Side-chain swaps in an antibody Fv modelled against a gas vesicle protein

The target was a gas vesicle protein from Streptomycetaceae, possibly one domain of it: MESTTPYRVLVGTEDALAAGVAPIGAVRLLAQLPPGWRTVHRAPAAGLLELTGYAPSLAELRAEVTRALADPALRTWRLAEG

The starting Fv, numbered sequentially along each chain, was: VH: QVQLQESGPGLVKPSETLSLTCTVSGFSISRLILHWVRQAPGKGLEWLGVISGDGTPHYNTPFTSRLTISVDTSKNQFSLKLSSVTAADTAVYYCAREKSLPFDHWGQGTLVTVSS VL: EIVLTQSPDFQSVTPKEKVTITCRASQSVRSYLHWYQQKPDQSPKLLIKHATTLQSGIPSRFSGSGSGTDFTLTINSLEAEDAATYYCQQIYGHSITFGQGTKLEIK

Structure prediction before any mutation:
Amino acid sequence: MESTTPYRVLVGTEDALAAGVAPIGAVRLLAQLPPGWRTVHRAPAAGLLELTGYAPSLAELRAEVTRALADPALRTWRLAEG
Amino acid sequence: QVQLQESGPGLVKPSETLSLTCTVSGFSISRLILHWVRQAPGKGLEWLGVISGDGTPHYNTPFTSRLTISVDTSKNQFSLKLSSVTAADTAVYYCAREKSLPFDHWGQGTLVTVSS
Amino acid sequence: EIVLTQSPDFQSVTPKEKVTITCRASQSVRSYLHWYQQKPDQSPKLLIKHATTLQSGIPSRFSGSGSGTDFTLTINSLEAEDAATYYCQQIYGHSITFGQGTKLEIK
């Protein structure tokens, strides 16, 4: 059953000059998430991506984002604070 | 092996909508990152936008009002629609797969001419 | 938008000579720069990825160097089949951009 509760995570890059990768970084990150999760994203600041996902729980959203960030194409990006 | 094939009408009238498809074979598109790039005759390469297999697009800024990129997972196809075309939109249109950032596979391209 | 400016726009070259093509970015793209070869009536073909890494299947006479804003593609001993247009591409910024291209012809 699809979740109706949105959960939010912040993903950021330590490289301020990579801030321009944020919109394409969102596409790359979303390509790694489980099919069928509804997602919304925005860039609240340079080098930051806010991802809202309708996952079963925040813990599951964070786990899948962490897995996705292991992709070499996303190596400069980090999941922000717990 | 991944193969990409662009298709669509070769001639489009001004003010109408240009519609193309990119058919993917040899790979599931669910985790594929696909770009559209065009090249006007005798000119360089121009990036139009990107989409993931989950359907999330990002467009090059000049095209945000006219461009729609979408995916149909049941047909293993990506689509491009460009509205309100002019002669300036005459180009060869390519789809290309991104792998670890570079575009490592390109379709053969399809020429679209915008002419009255 | 990050502008990539290639030099030269066009060069007529003799086989066996060393050819150098430069790509200058309007701001740092670190190593997120790739080189493509495009022969007449063909799709672009990836040559060099991440500024310096030779793509599998590409002859070793091709090499890439640079980082930040200044990049170079080198063909150490030009072959006739290398007559083509060469493009640099950055994928660091908000939008992907290509250089304007460098056309190489055989004298």
């Amino acid at each position: 059953m699809e979740s109706t509760t949105p959960y939010r995570v912040l993903v950021g890059t330590e490289d301020a000059l990579a801030a321009g990768v944020a919109p394409i970084g969102a596409v790359r990150l979303l390509a790694q998430l489980p099919p069928g999760w509804r997602t919304v994203h925005r860039a609240p600041a340079a080098g930051l991506l806010e991802l809202t996902g309708y996952a079963p729980s925040l813990a599951e959203l964070r786990a899948e984002v962490t897995r996705a960030l292991a992709d070499p194409a996303l190596r400069t990006w980090r999941l922000a604070e717990g | 092996q991944v193969q990409l094939q662009e298709s669509g009408p070769g001639l489009v009238k001004p003010s109408e909508t240009l519609s193309l498809t990119c058919t993917v074979s040899g790979f599931s598109i669910s985790r594929l990152i696909l770009h559209w790039v065009r090249q006007a005759p005798g000119k360089g390469l121009e990036w139009l936008g990107v989409i993931s297999g989950d359907g999330t697009p990002h467009y090059n800024t000049p095209f945000t009002s006219r461009l729609t990129i979408s995916v149909d997972t049941s047909k293993n196809q990506f689509s491009l629609k460009l509205s309100s075309v002019t002669a300036a939109d005459t180009a060869v249109y390519y789809c290309a797969r991104e792998k670890s950032l570079p575009f490592d596979h390109w379709g053969q391209g399809t020429l679209v001419t915008v002419s009255s | 938008e990050i502008v990539l400016t290639q030099s030269p726009d066009f060069q007529s070259v003799t086989p066996k000579e060393k050819v150098t093509i430069t790509c200058r970015a309007s701001q740092s793209v670190r190593s997120y720069l790739h080189w493509y070869q495009q022969k007449p009536d063909q799709s672009p073909k990836l040559l060099i990825k991440h500024a310096t890494t030779l793509q599998s299947g590409i002859p070793s006479r091709f090499s890439g160097s640079g980082s930040g804003t200044d990049f170079t593609l080198t063909i150490n001993s030009l072959e006739a089949e290398d007559a083509a247009t060469y493009y640099c591409q950055q994928i660091y910024g908000h939008s992907i951009t290509f250089g304007q291209g460098t056309k190489l012809e055989i004298k």

None of these binders was made or tested, and every structure and binding effect is a prediction.

1. The first mutant carried heavy Ser52→Leu, in CDR-H2, where the serine rested against target Ala31. This binder was predicted to engage the target less tightly than the starting design, which remained the incumbent. No reliable pose emerged, but a greasy side chain may have been unwelcome there.

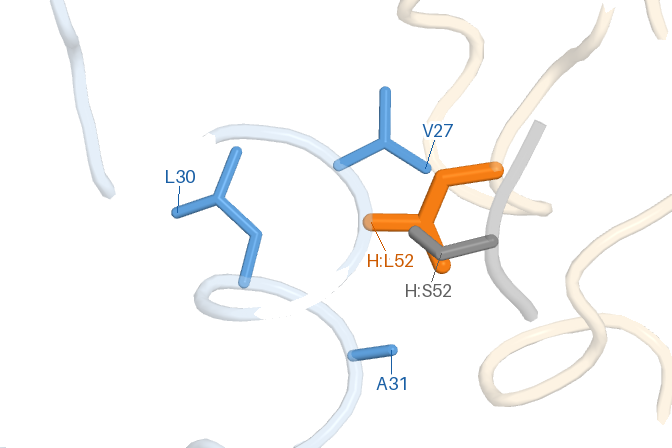
Heavy Ser52→Leu is shown with target Val27, Leu30 and Ala31, the old side chain gray, the new one orange and the target's residues blue. Here and below, any dashes link polar atoms that lie close in one sampled model; the text follows the consensus of the predictions, so the two can differ.

2. Heavy Glu98→Trp replaced a CDR-H3 glutamate that lay against target Arg28 and formed a salt bridge with it. The modelled interface was plausibly less stable than the incumbent's. Its geometry was uncertain, though a neutral ring could not have replaced the charge pairing.

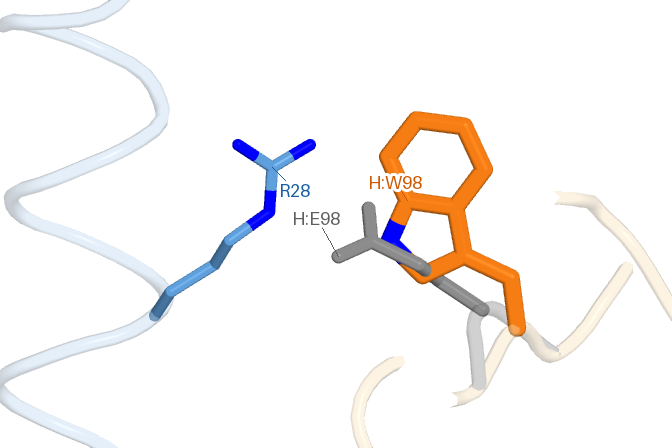
Heavy Glu98→Trp is overlaid on the incumbent's pose beside target Arg28.

3. Also in CDR-H3, heavy Leu101→Trp changed a residue touching target Arg28 and Ala73. Predicted affinity turned out lower. The mutant could not be placed with confidence, so crowding by the large indole was only a guess.

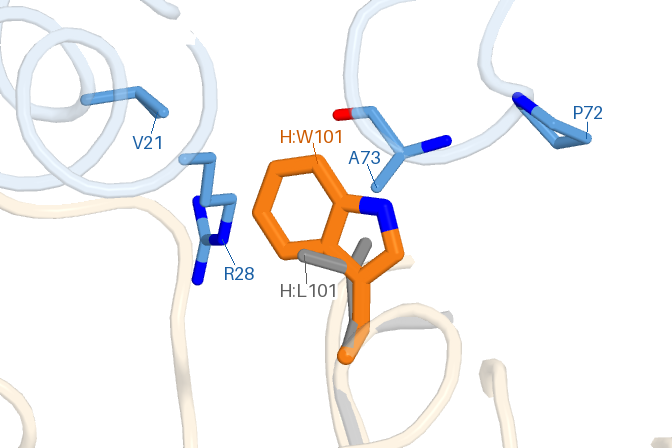
Heavy Leu101→Trp is overlaid on the incumbent's pose among target Val21, Arg28, Pro72 and Ala73.

4. Heavy Ile51→Leu altered a CDR-H2 residue that only grazed target Val27. With this swap, the binder was computed to hold the target less firmly. There was no dependable pose, and so faint a starting contact did not explain the loss.

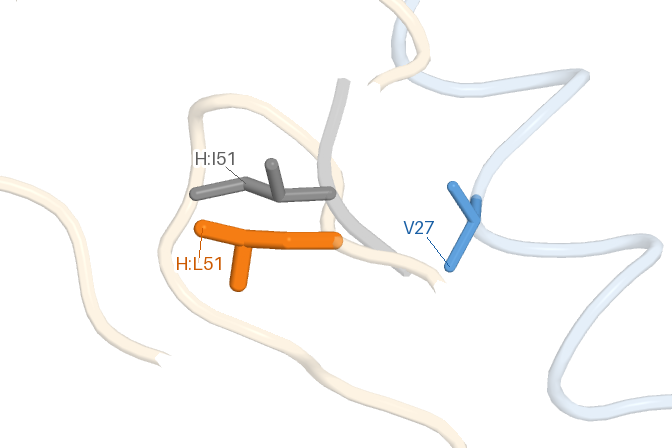
Heavy Ile51→Leu is shown near target Val27.

5. Heavy Ser52→Gly came together with heavy Leu101→Asn. The serine had touched target Ala31, and the leucine target Arg28 and Ala73. The pair appeared to have little effect on predicted binding and was not kept. Glycine just brushed target Val27, while asparagine retained target Ala73. Elsewhere, light Tyr92 settled against target Asp15, and light Arg30 no longer sat near the like charge of target Arg75. Small gains and losses may have cancelled.

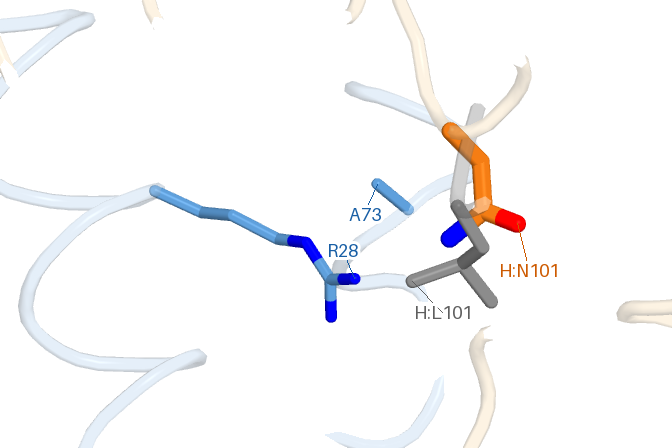
Heavy Leu101→Asn is shown with target Arg28 and Ala73.

6. Heavy Thr56→Phe put a ring in CDR-H2 where threonine had met target Leu30. This binder was predicted to engage the target about as tightly as the incumbent, which stayed. The ring reached target Pro23, Ala26, Val27 and His41 in place of Leu30, and heavy Ser100 gained a hydrogen bond to target Asp71. The contacts left it unclear why the broader footprint brought no benefit.

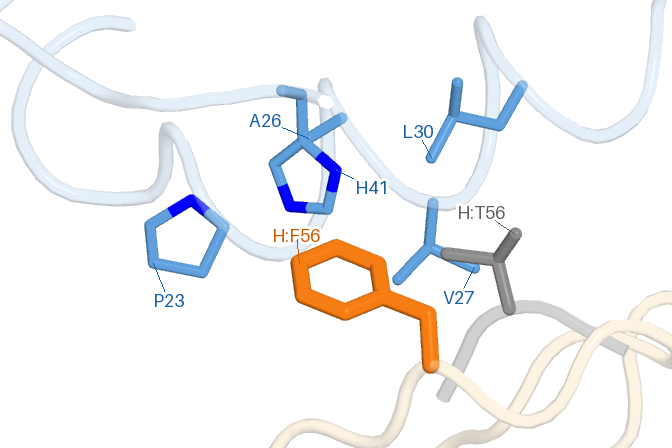
Heavy Thr56→Phe is shown among target Pro23, Ala26, Val27, Leu30 and His41.

7. Light Arg30→Ser removed a CDR-L1 charge that paired with target Asp15 but also lay near target Arg75. The modelled interface was plausibly as stable as before, and the swap was set aside. The pose was doubtful, but losing an attraction and a repulsion together might have been an even trade.

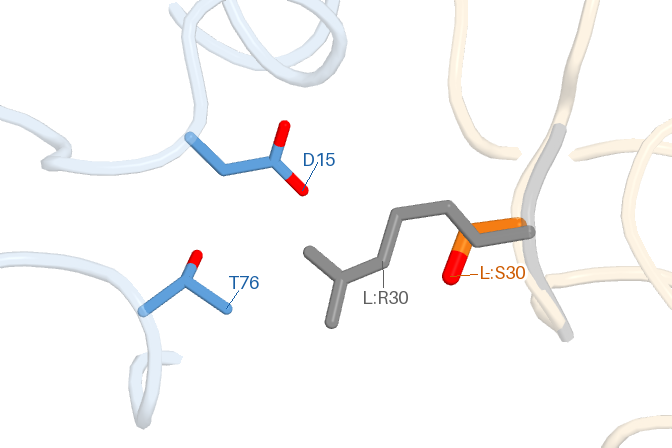
Light Arg30→Ser is overlaid on the incumbent's pose beside target Asp15 and Thr76.

8. Heavy Ile33→Phe enlarged a CDR-H1 side chain nestled against target Arg28 and Ala31. Computed affinity turned out lower. No trustworthy pose was found; perhaps the ring needed more room than the face of the target helix allowed.

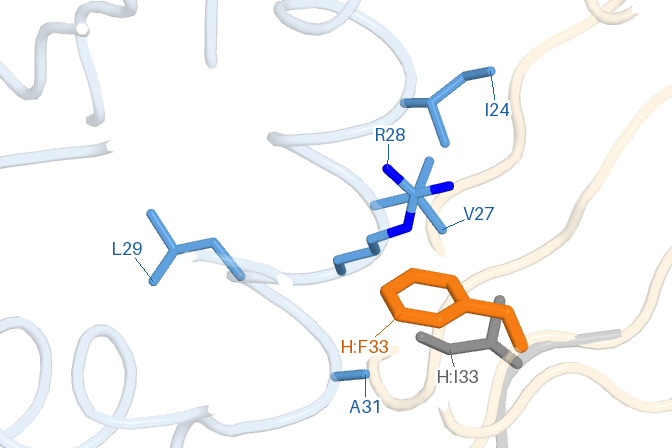
Heavy Ile33→Phe is overlaid on the incumbent's pose with target Ile24, Val27, Arg28, Leu29 and Ala31.

9. Heavy Ser52→Leu was combined with light His94→Phe, in CDR-L3. The serine had contacted target Ala31, and the histidine target Gly20. With both swaps, the binder was predicted to hold the target less firmly. Its placement was unresolved. The leucine had been unfavorable alone, so the phenylalanine could not be judged separately.

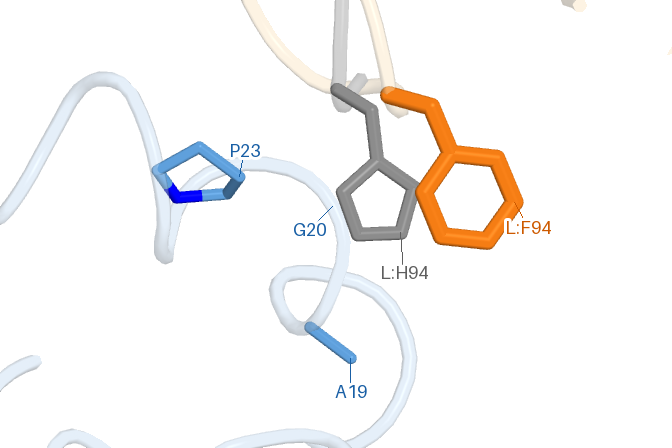
Light His94→Phe is overlaid on the incumbent's pose near target Ala19, Gly20 and Pro23.

10. Heavy Ile51→Trp returned to the residue that skimmed target Val27. The swap appeared to impair predicted binding, and again no reliable pose emerged. Since both leucine and tryptophan had lost ground, isoleucine might have mattered for supporting the shape of CDR-H2.

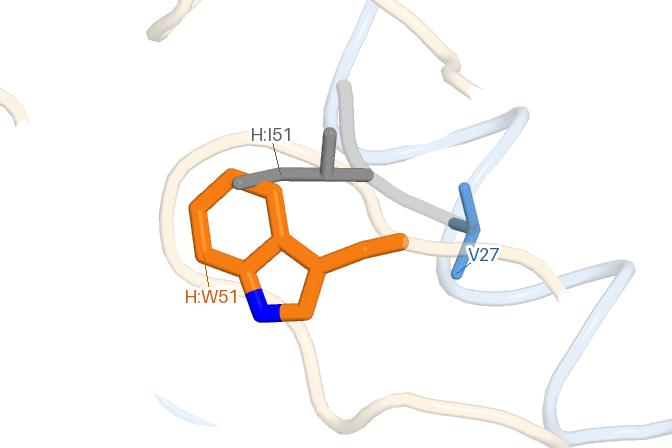
Heavy Ile51→Trp is shown near target Val27.

11. Heavy Glu98→Asp and light Arg30→Lys changed the salt-bridge partners of target Arg28 and Asp15, respectively, while preserving both charges. The binder bearing them was expected to engage the target less tightly than the incumbent. Shorter side chains may have fallen out of reach, but the pose was uncertain and this mutant could not apportion the blame.

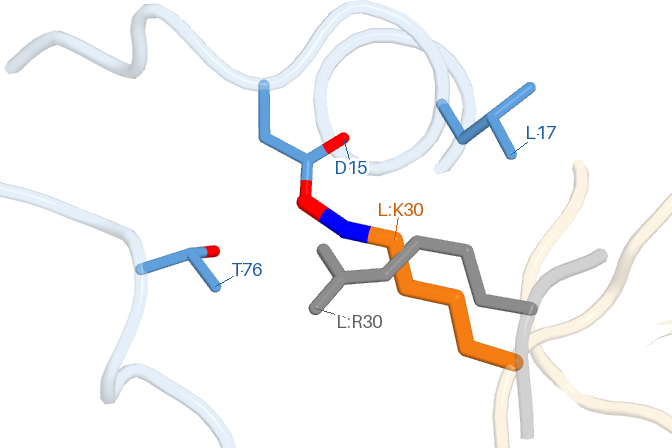
Light Arg30→Lys is shown with target Asp15, Leu17 and Thr76.

12. Light Tyr92→Arg replaced a CDR-L3 tyrosine that leaned on target Leu17 and Ala18 and hydrogen-bonded to target Asp15 and the Ala18 backbone. The modelled interface was plausibly more stable, and this mutant became the incumbent. Arginine gave up target Ala18, kept Leu17 and formed a salt bridge with Asp15. Heavy Val50 also gained contact with target Ile24, and heavy His58 with target Ala22. The added charge pairing probably outweighed what the ring had supplied.

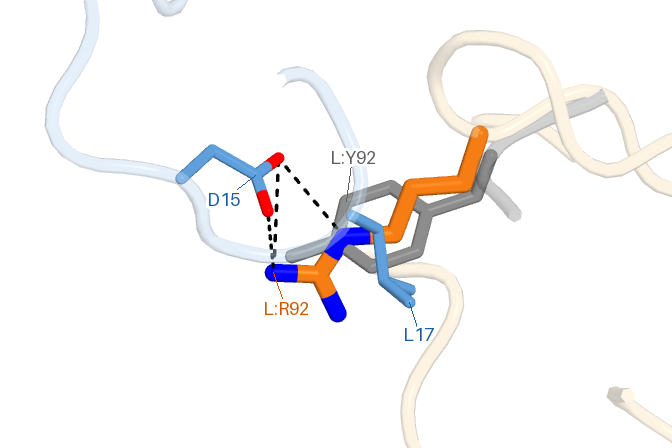
Light Tyr92→Arg is shown beside target Asp15 and Leu17, with the two binders superimposed.

13. On that background, heavy Glu98→Asp alone shortened the acid paired with target Arg28. Predicted affinity turned out far lower, so glutamate stayed. Although no pose could be trusted, the result suggested that negative charge was insufficient without the reach of glutamate's extra methylene.

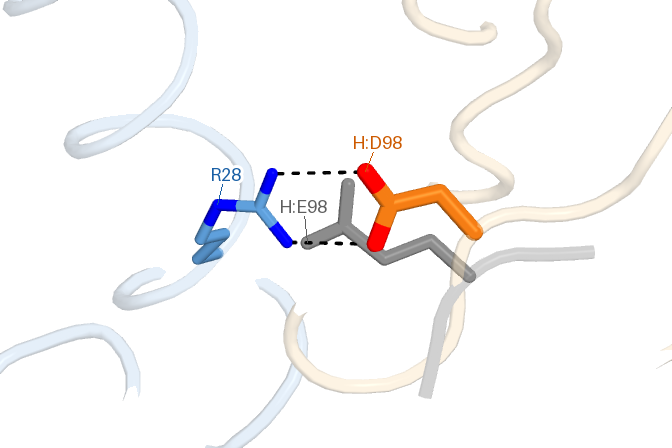
Heavy Glu98→Asp is shown with target Arg28.

14. Heavy Ile33→Val arrived with heavy Ser52→Asn. In the incumbent, the isoleucine pressed on target Arg28 and Ala31, while the serine now only grazed target Val27. With these swaps, the binder was predicted to hold the target far more firmly, and both were carried forward. Valine made only glancing contact with target Val27, Arg28 and Ala31, whereas asparagine lay against Val27 and hydrogen-bonded to its backbone. Heavy Thr56 also reached target Val27, and light His94 bonded to the backbone of target Ala19, though heavy His58 lost its packing against target Ala22. A smaller neighbor may have let the amide approach the helix, but neither swap was tried alone.

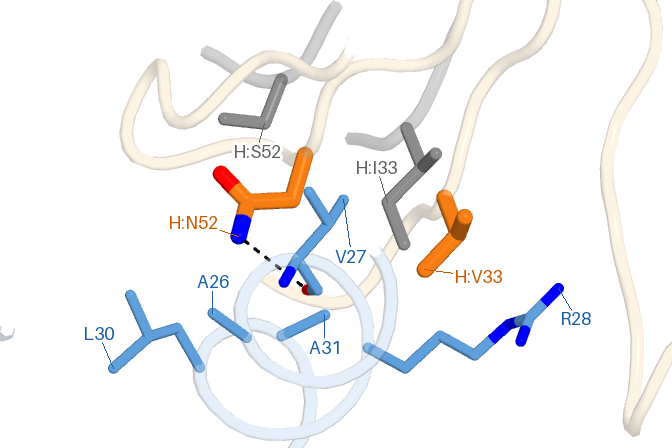
Heavy Ile33→Val and heavy Ser52→Asn are shown with target Ala26, Val27, Arg28, Leu30 and Ala31.

15. Heavy Leu101→Ile moved the branch point of a side chain that now rested on target Ala73. The swap appeared to impair predicted binding severely and was dropped. Isoleucine still touched that alanine, and light His94 gained target Gly20. However, heavy Val50 lost target Ile24, and hydrogen bonds vanished from heavy His58 to the target Ala22 backbone and from heavy Ser100 to target Asp71. Branching next to the backbone may have distorted CDR-H3 and shifted the wider interface.

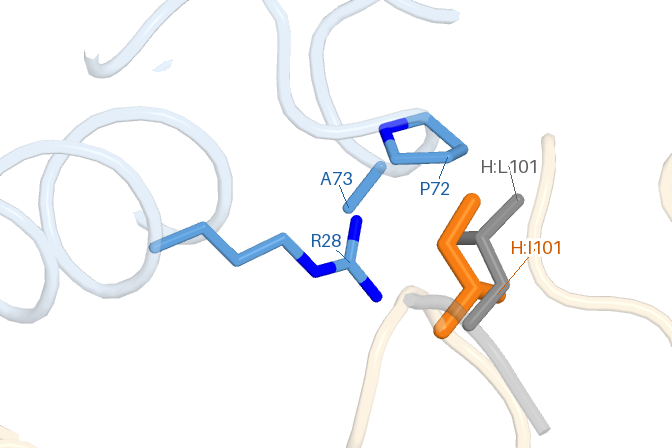
Heavy Leu101→Ile is shown with target Arg28, Pro72 and Ala73.

16. Light His94→Asn changed a residue that shared a backbone-to-backbone hydrogen bond with target Leu17 and also bonded to the backbone of target Ala19. This binder was predicted to engage the target far more tightly than the incumbent, and replaced it. Asparagine kept the main-chain link, hydrogen-bonded to the backbones of target Leu17, Ala18, Ala19 and Ile24, and tucked against target Ala18, Pro23 and Ile24. Light Gln27 lost contact with target Leu17. The compact amide, both donor and acceptor, probably suited the exposed backbone between the two helical stretches.

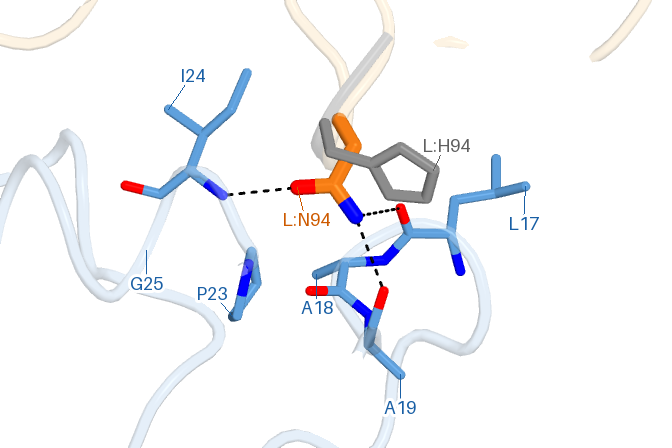
Light His94→Asn is shown among target Leu17, Ala18, Ala19, Pro23, Ile24 and Gly25.

17. Heavy Leu101→Phe placed a ring where leucine met target Ala73. The modelled interface was plausibly less stable than the incumbent's. Phenylalanine touched target Arg28 and Pro72 as well as Ala73, so lost packing was no explanation. As with tryptophan, accommodating the bulk may have cost more than it returned.

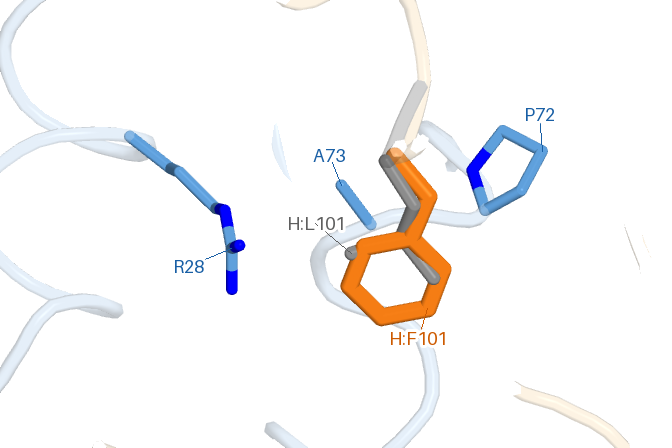
Heavy Leu101→Phe is shown with target Arg28, Pro72 and Ala73.

The best predicted design overall was mutant 16, which ranked far above the start and carried heavy Ile33→Val, heavy Ser52→Asn, light Tyr92→Arg and light His94→Asn: VH: QVQLQESGPGLVKPSETLSLTCTVSGFSISRLVLHWVRQAPGKGLEWLGVINGDGTPHYNTPFTSRLTISVDTSKNQFSLKLSSVTAADTAVYYCAREKSLPFDHWGQGTLVTVSS VL: EIVLTQSPDFQSVTPKEKVTITCRASQSVRSYLHWYQQKPDQSPKLLIKHATTLQSGIPSRFSGSGSGTDFTLTINSLEAEDAATYYCQQIRGNSITFGQGTKLEIK

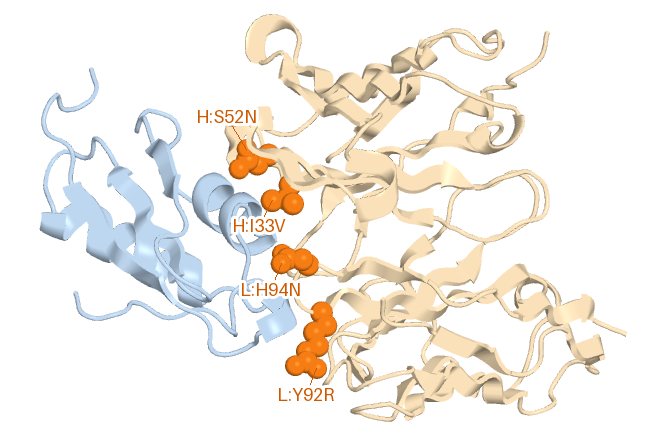
The whole final complex is shown with the target pale blue, the binder pale orange and the side chains that differ from the start as orange spheres.

The predictions favored opposite charges at two target sites. Target Arg28 called for the full length of heavy Glu98, and target Asp15 paired with light Arg92 and light Arg30, although the latter had seemed dispensable in the starting design. They also favored amides that could bond to the target's backbone: light Asn94 along the stretch from target Leu17 to Ile24, and heavy Asn52 at target Val27, in company with the small heavy Val33.

Around these polar contacts, the confidently modelled final interface covered target Ile24, Val27 and Leu30 with heavy Trp47, Val50, Thr56 and His58. Heavy Ser100 bonded to target Asp71, and heavy Leu101 sat on target Ala73, where asparagine had been tolerated within a double swap.

The changes to avoid, by these predictions, were aromatic rings at heavy 33, 98 and 101, leucine at heavy 52, and either replacement tried for heavy Ile51. Even the mild-looking heavy Glu98→Asp and Leu101→Ile carried large computed penalties, so this target appeared to want the length and branching of a side chain matched as closely as its chemistry.